Nanobody edits against a Pontimonas pyridoxamine 5'-phosphate oxidase

Target sequence: MDTSSDSPVTELTTEECWQLLASHEVGRLATTAGGVLDIFPITYVVDNESLVFRTGPGTKLVELTINENVAFEIDHYDDREGYSVVLHGHAQQLDTMSEVDQAKTLGIPDLFPTERPRVVRINPTHITGRRFRRS

Starting nanobody sequence: QVQLVESGGGLVQAGGSLRLSCAASGYTDSLSAMGWFRQAPGKEREGVAAMYLLSGITLYADSVKGRFTISRDKGKNTVYLQMDSLKPEDTATYYCAAREAGYSVIREVHWGQGTQVTVSS

The predicted pose of the binder on its target:
Amino acid sequence: MDTSSDSPVTELTTEECWQLLASHEVGRLATTAGGVLDIFPITYVVDNESLVFRTGPGTKLVELTINENVAFEIDHYDDREGYSVVLHGHAQQLDTMSEVDQAKTLGIPDLFPTERPRVVRINPTHITGRRFRRS
Amino acid sequence: QVQLVESGGGLVQAGGSLRLSCAASGYTDSLSAMGWFRQAPGKEREGVAAMYLLSGITLYADSVKGRFTISRDKGKNTVYLQMDSLKPEDTATYYCAAREAGYSVIREVHWGQGTQVTVSS
């Protein structure tokens, strides 16, 4: 190895991305509607190569109902390594009694409680991940 | 193409009511949700109400819950926003929006031209 550009940055496989997503409870959801870009934390679970979370029925859910295109991100950094996973997808409110009942069994963490929660699934369209190693 | 035309805006006294209409025309069979957004001068556009067209499920921003009602015509081409107990804070340009269904990576969102609602004290 002859340079500091012995760069440890690698791309993660899709399988590695899903494993990392499954190991986290909180990520950042990015939304846009009507020219407004927003980012906020959600607690989620991985379910069949998708993400499921709860949110309130207010302004954010109205905006997601009209513009379902979202991005989602997790990351980790310590003194040995760092990684990030970015996922793009479509947000879909689960709205049948069967879908809502199934979602109750997923064990979504309640770290950011909201009134009268609604359940949303993010169906992925693209997932990427990168890993960086430190000396 | 889908075209959205809003109507029903105007000037009203606080405590009054207005009913906005949004007529959708063109290739409307692909629409899966419609809703209303608003933008006050100097503010970002915000969501107000939405409806899933097939199931009829409705959603509202907290600031309008209990005062505004989204509904649709049985003909399925027109969506309404009934606005009751209007406040000066509701003054904004109101936009109709519609989302297409489908399997594309990016689903199209259509916007109307906007209609002005002014609530005077």

The site on the oxidase centred on a helical stretch from T59 to I66, followed by loop residues N67 and E68. Around it lay strand residues A33, V36, N69, H90 and Q93, and loop residues G34 and D95. In the starting model, the nanobody's framework and CDR2 covered the helix, while CDR3 reached across target I66 towards E68 and H90. Residues are numbered sequentially along each chain, without an antibody numbering scheme.

Every structure and outcome here was computed, and none rests on a binding measurement. Each trial edited the best design so far, called the reference, and was compared with it.

1. Y52→Q changed a CDR2 tyrosine that hydrogen-bonded to target T65 and lay against T65 and Q93. The variant was superior by the score and became the reference. The glutamine only grazed target T65, Q93 and D95, so the contacts do not explain the gain. Perhaps a slimmer, flexible side chain was easier to accommodate at this polar edge than a ring.

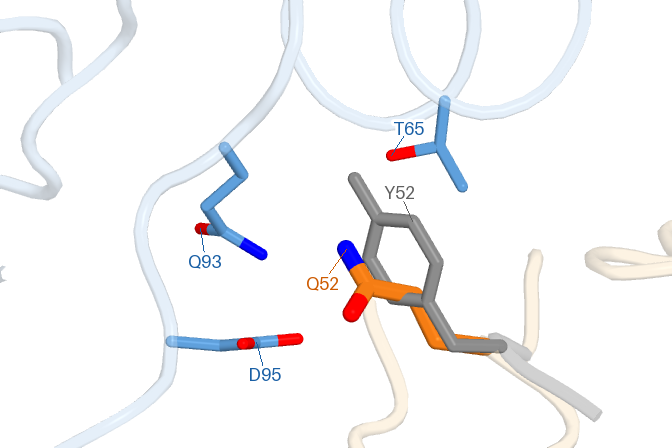
Binder Y52→Q is shown with the old side chain in gray, the new one in orange, and target T65, Q93 and D95 in blue. Dashes in these pictures mark polar contacts in a single prediction; some don't hold up in repeat predictions, and the text doesn't count them.

2. M34→I/Q52→Y altered a CDR1 methionine that brushed target I66 and restored the tyrosine in place of the glutamine near target T65, Q93 and D95. By the score, this pair was inferior. No reliable binding arrangement emerged. The reversion plausibly gave back the earlier gain, but the starting design had docked with tyrosine, so the branched isoleucine may have contributed, at a position that usually faces the nanobody's core.

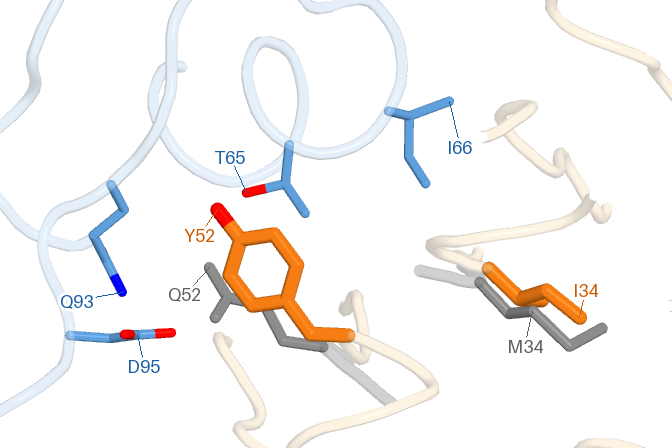
Binder M34→I/Q52→Y is shown near target T65, I66, Q93 and D95.

3. V109→I lengthened a CDR3 side chain resting against target I66 and N67. The score was essentially unchanged, and the valine stayed. Isoleucine met the same two residues, and binder A33 came into closer contact with target T65. There was apparently room for the extra carbon but little to gain from it.

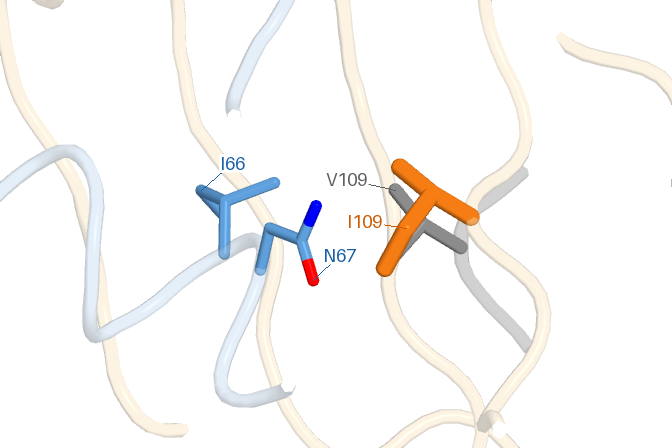
Binder V109→I is shown beside target I66 and N67.

4. S32→Y/Q52→F introduced two aromatic rings, one at a CDR1 serine with no consistent target contact and one at the glutamine skimming target T65, Q93 and D95. The result was far inferior by the score. The complex could not be modelled with confidence. Phenylalanine offers no hydrogen-bonding group to those polar neighbours, and tyrosine might have crowded CDR1, but either edit could have been responsible.

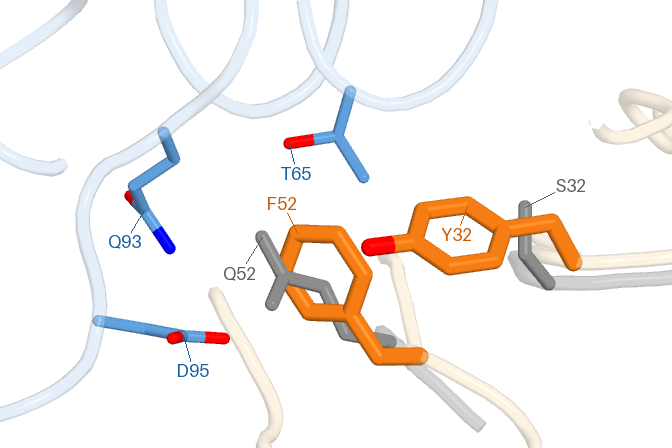
Binder S32→Y/Q52→F is shown with target T65, Q93 and D95.

5. A33→M/A50→P replaced two binder alanines facing target T65 and I66, lightly from CDR1 and closely from CDR2, respectively. The score placed the variant far below the reference. Its docking was uncertain. Methionine may have been too long for the space over the helix, and proline, which lacks a backbone NH, may have disturbed the strand carrying it.

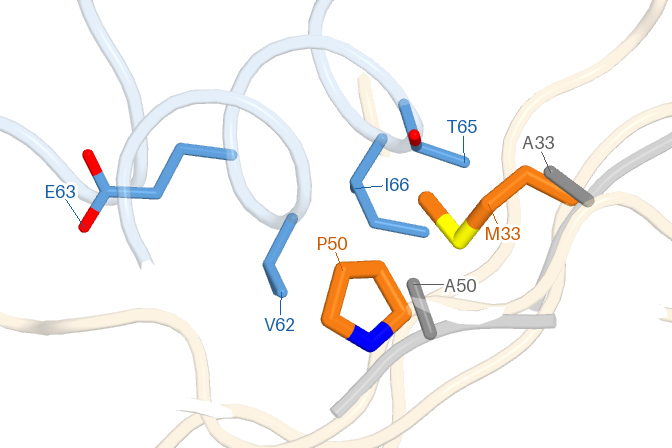
The binder A33→M/A50→P variant is laid onto the earlier design's pose, beside target V62, E63, T65 and I66.

6. R99→K exchanged one positive side chain for another in CDR3. The arginine hydrogen-bonded to the backbone of target T65, lay along I66 and E68, and formed a salt bridge with E68. Lysine proved inferior by the score, and no dependable pose was found. Charge alone seemed insufficient, probably because arginine's broad guanidinium group can serve a backbone carbonyl and a carboxylate together more readily than lysine's single amino group.

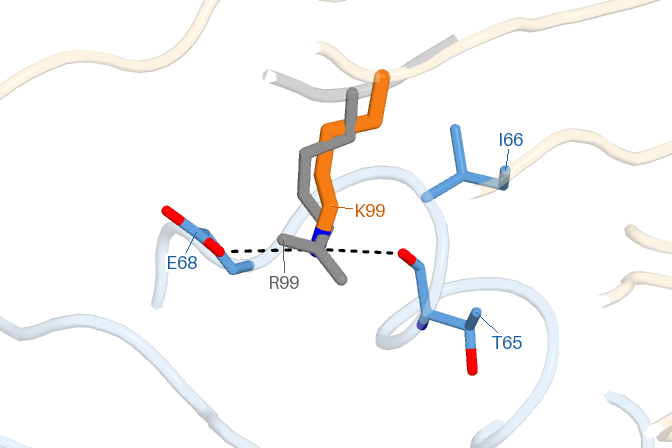
Binder R99→K is shown with target T65, I66 and E68.

7. S104→G removed the side chain of a CDR3 serine that shared a backbone hydrogen bond with target H90. Variant and reference scored about level, so the serine was retained. Glycine kept only a glancing contact with H90, suggesting that this particular bond contributed little.

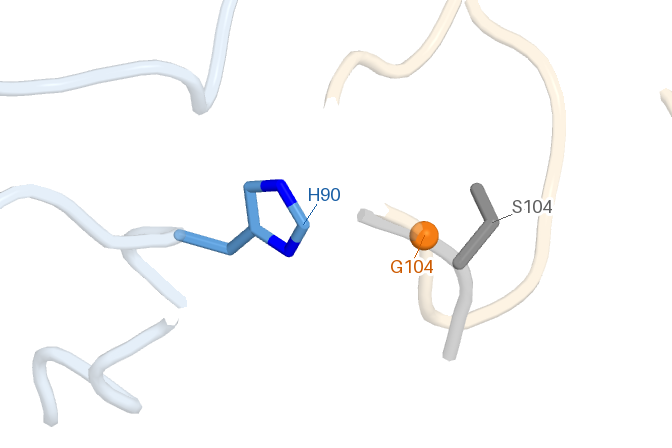
Binder S104→G is shown next to target H90.

8. A50→I/L59→Y enlarged two CDR2 residues, the alanine set against target T65 and I66 and the leucine against target L61. This combination was inferior by the score, and by a wide margin. The nanobody could not be placed reliably. Added bulk may have held it off the helix, although the trial did not show which edit mattered.

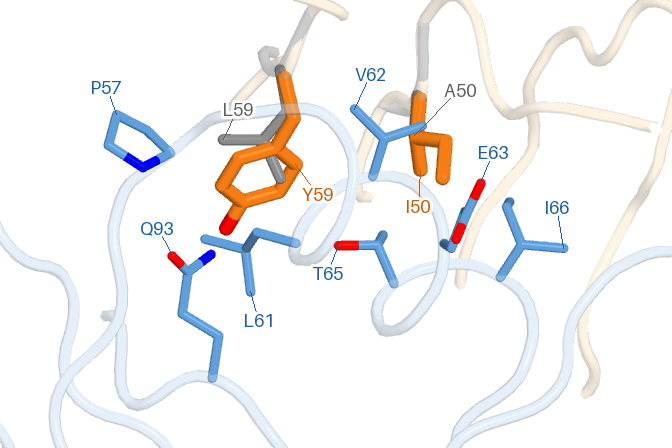
The binder A50→I/L59→Y variant is overlaid on the earlier design's pose, with target L61, V62, T65 and I66 among the residues drawn.

9. R107→H changed a CDR3 arginine that formed a salt bridge with target E68 and both hydrogen-bonded to and leaned on target H90. Histidine was superior by the score, and this design became the reference. The salt bridge disappeared, but the new residue hydrogen-bonded to both E68 and H90 and still lay against H90. A compact ring may have joined these partners with less loss of freedom than a long arginine, while binder R99 already supplied a countercharge for E68.

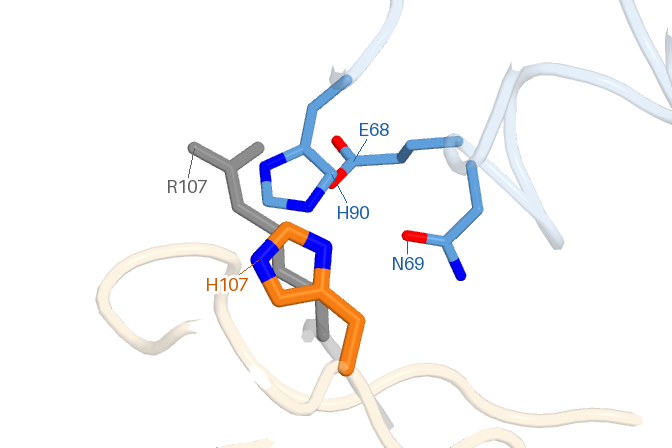
Binder R107→H is shown among target E68, N69 and H90.

10. I57→S/Y103→E replaced a CDR2 isoleucine lying against target D95 and a CDR3 tyrosine with no persistent target contact. The pair gave a design superior by the score, and both edits were carried forward. The serine approached D95 only lightly, and the glutamate made no lasting contact either. Removing a hydrophobic group from beside a carboxylate could have helped, as could an indirect effect on CDR3, but neither edit was tested alone.

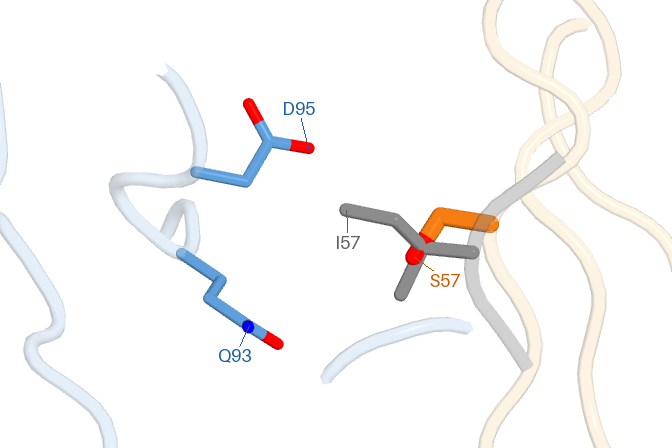
Binder I57→S is shown near target Q93 and D95.

11. H107→S shortened the CDR3 residue that sat against target H90, hydrogen-bonded to E68 and H90, and made a backbone hydrogen bond with N69. By the score, serine was inferior to the reference. It preserved the bonds to E68 and N69 and nestled against E68, while binder S57 gained a hydrogen bond to target D95. Both interactions with H90 were lost, however, suggesting that position 107 needed enough reach to engage that ring.

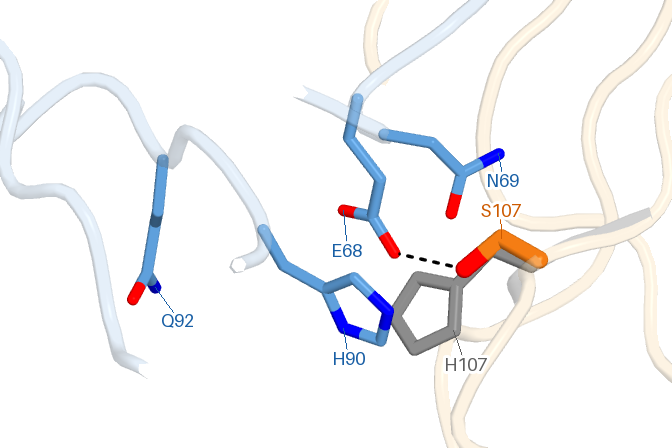
Binder H107→S is shown with target E68, N69, H90 and Q92.

12. R99→Q put a neutral amide in place of the arginine linking the backbone of target T65 with I66 and E68. The variant came out far inferior by the score, with no trustworthy model of the complex. Glutamine is shorter and cannot form a salt bridge, so it probably could not reproduce that network.

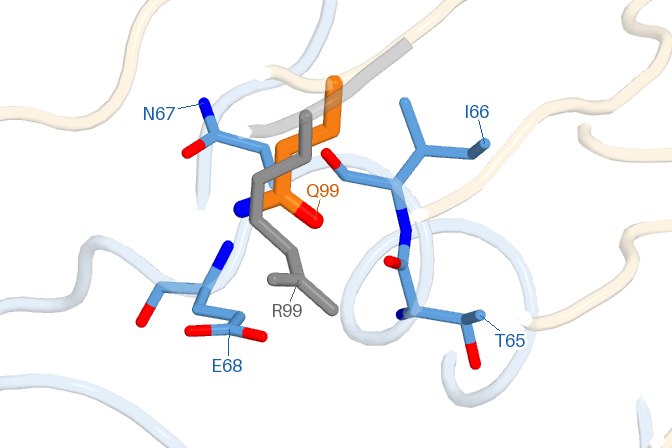
Binder R99→Q is shown beside target T65, I66, N67 and E68.

13. A33→N gave a larger, polar side chain to the binder's CDR1 alanine, which just reached target T65 and I66. On its own, this edit made the design far inferior by the score. The binding orientation was left unresolved. Together with the methionine variant, it suggested that the light contact concealed a tight space with little room beyond a methyl group.

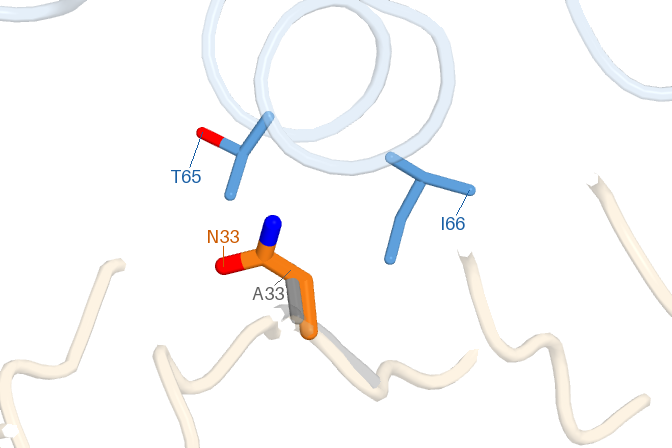
Binder A33→N is shown facing target T65 and I66.

14. R99→Y/I106→A changed two CDR3 residues, the arginine engaging target T65, I66 and E68 and an isoleucine resting on target N69. The design was markedly inferior by the score and yielded no convincing pose. Tyrosine could not supply the salt bridge, and alanine would cover less of N69. The earlier edits at position 99 made the loss of arginine a likely cause, but the share of I106→A remained unknown.

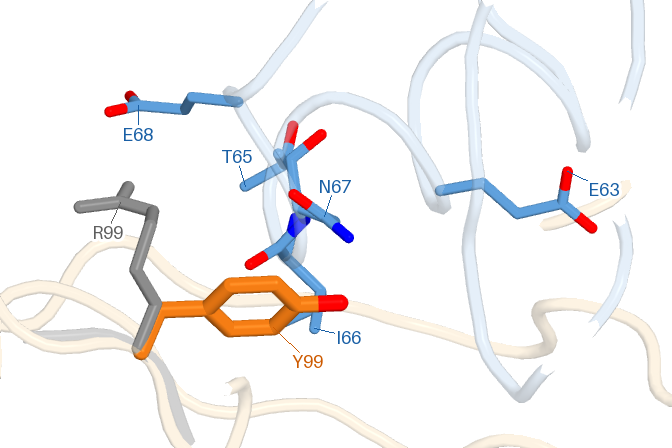
Binder R99→Y is shown with the variant superposed on the earlier design's pose, near target E63 and T65 through E68.

15. R99→S cut the same arginine, with its bonds to target T65 and E68 and its contact with I66, down to a small hydroxyl side chain. The outcome was inferior by the score. Serine touched target I66 and hydrogen-bonded to its backbone, and binder A33 settled against target T65, but the link from position 99 to E68 was gone. Its small size may explain why it fared less badly than glutamine, though it did not match arginine.

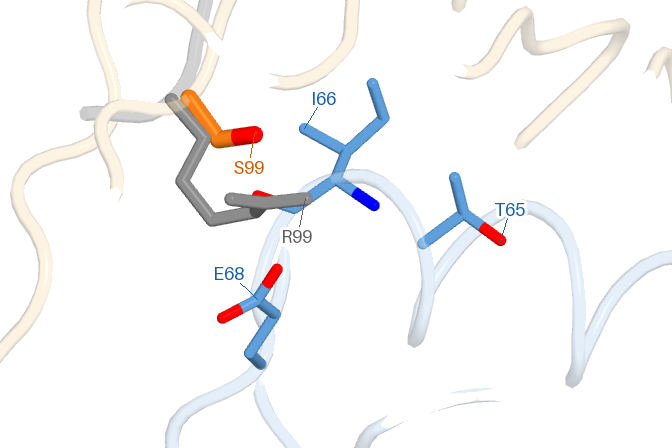
Binder R99→S is shown with target T65, I66 and E68.

The best design overall came from trial 10 and carried Y52→Q/I57→S/Y103→E/R107→H. It was far superior to the start by the score, although its predicted interface was only moderately confident.

Final nanobody sequence: QVQLVESGGGLVQAGGSLRLSCAASGYTDSLSAMGWFRQAPGKEREGVAAMQLLSGSTLYADSVKGRFTISRDKGKNTVYLQMDSLKPEDTATYYCAAREAGESVIHEVHWGQGTQVTVSS

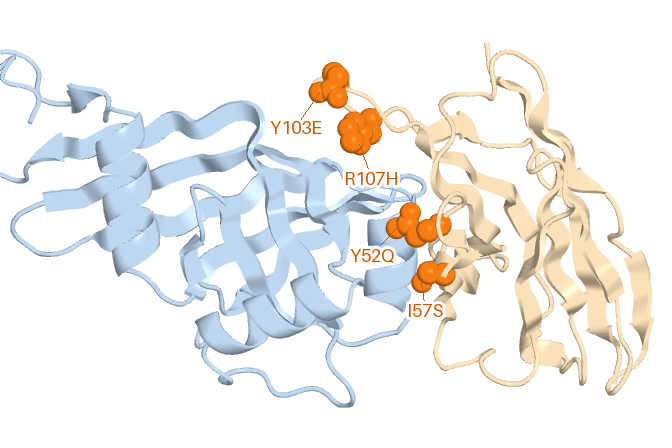
The whole final complex is shown with the target in pale blue, the binder in pale orange, and the side chains that differ from the start as orange spheres.

The predictions favored a close, largely hydrophobic fit over the target helix. Binder F37, A50 and V109 surrounded target I66, binder L59 met target L61, and the backbone of binder G47 hydrogen-bonded to target E63. The framework contacts were never tested by an edit. Alanine was preferred at binder position 33 and, on evidence from paired edits only, at 50, while valine and isoleucine served equally at 109.

Beside the helix, the predictions favored specific polar partners: arginine at binder position 99 to join the target T65 backbone to E68, and histidine at 107 to span target E68 and H90. Glutamine was preferred at 52, and serine at 57 with glutamate at 103 was favored as a pair. The changes to avoid, by these predictions, were replacing binder R99, shrinking 107 to serine, returning an aromatic ring to 52, and adding bulk over target T65 and I66 from binder positions 33 and 50.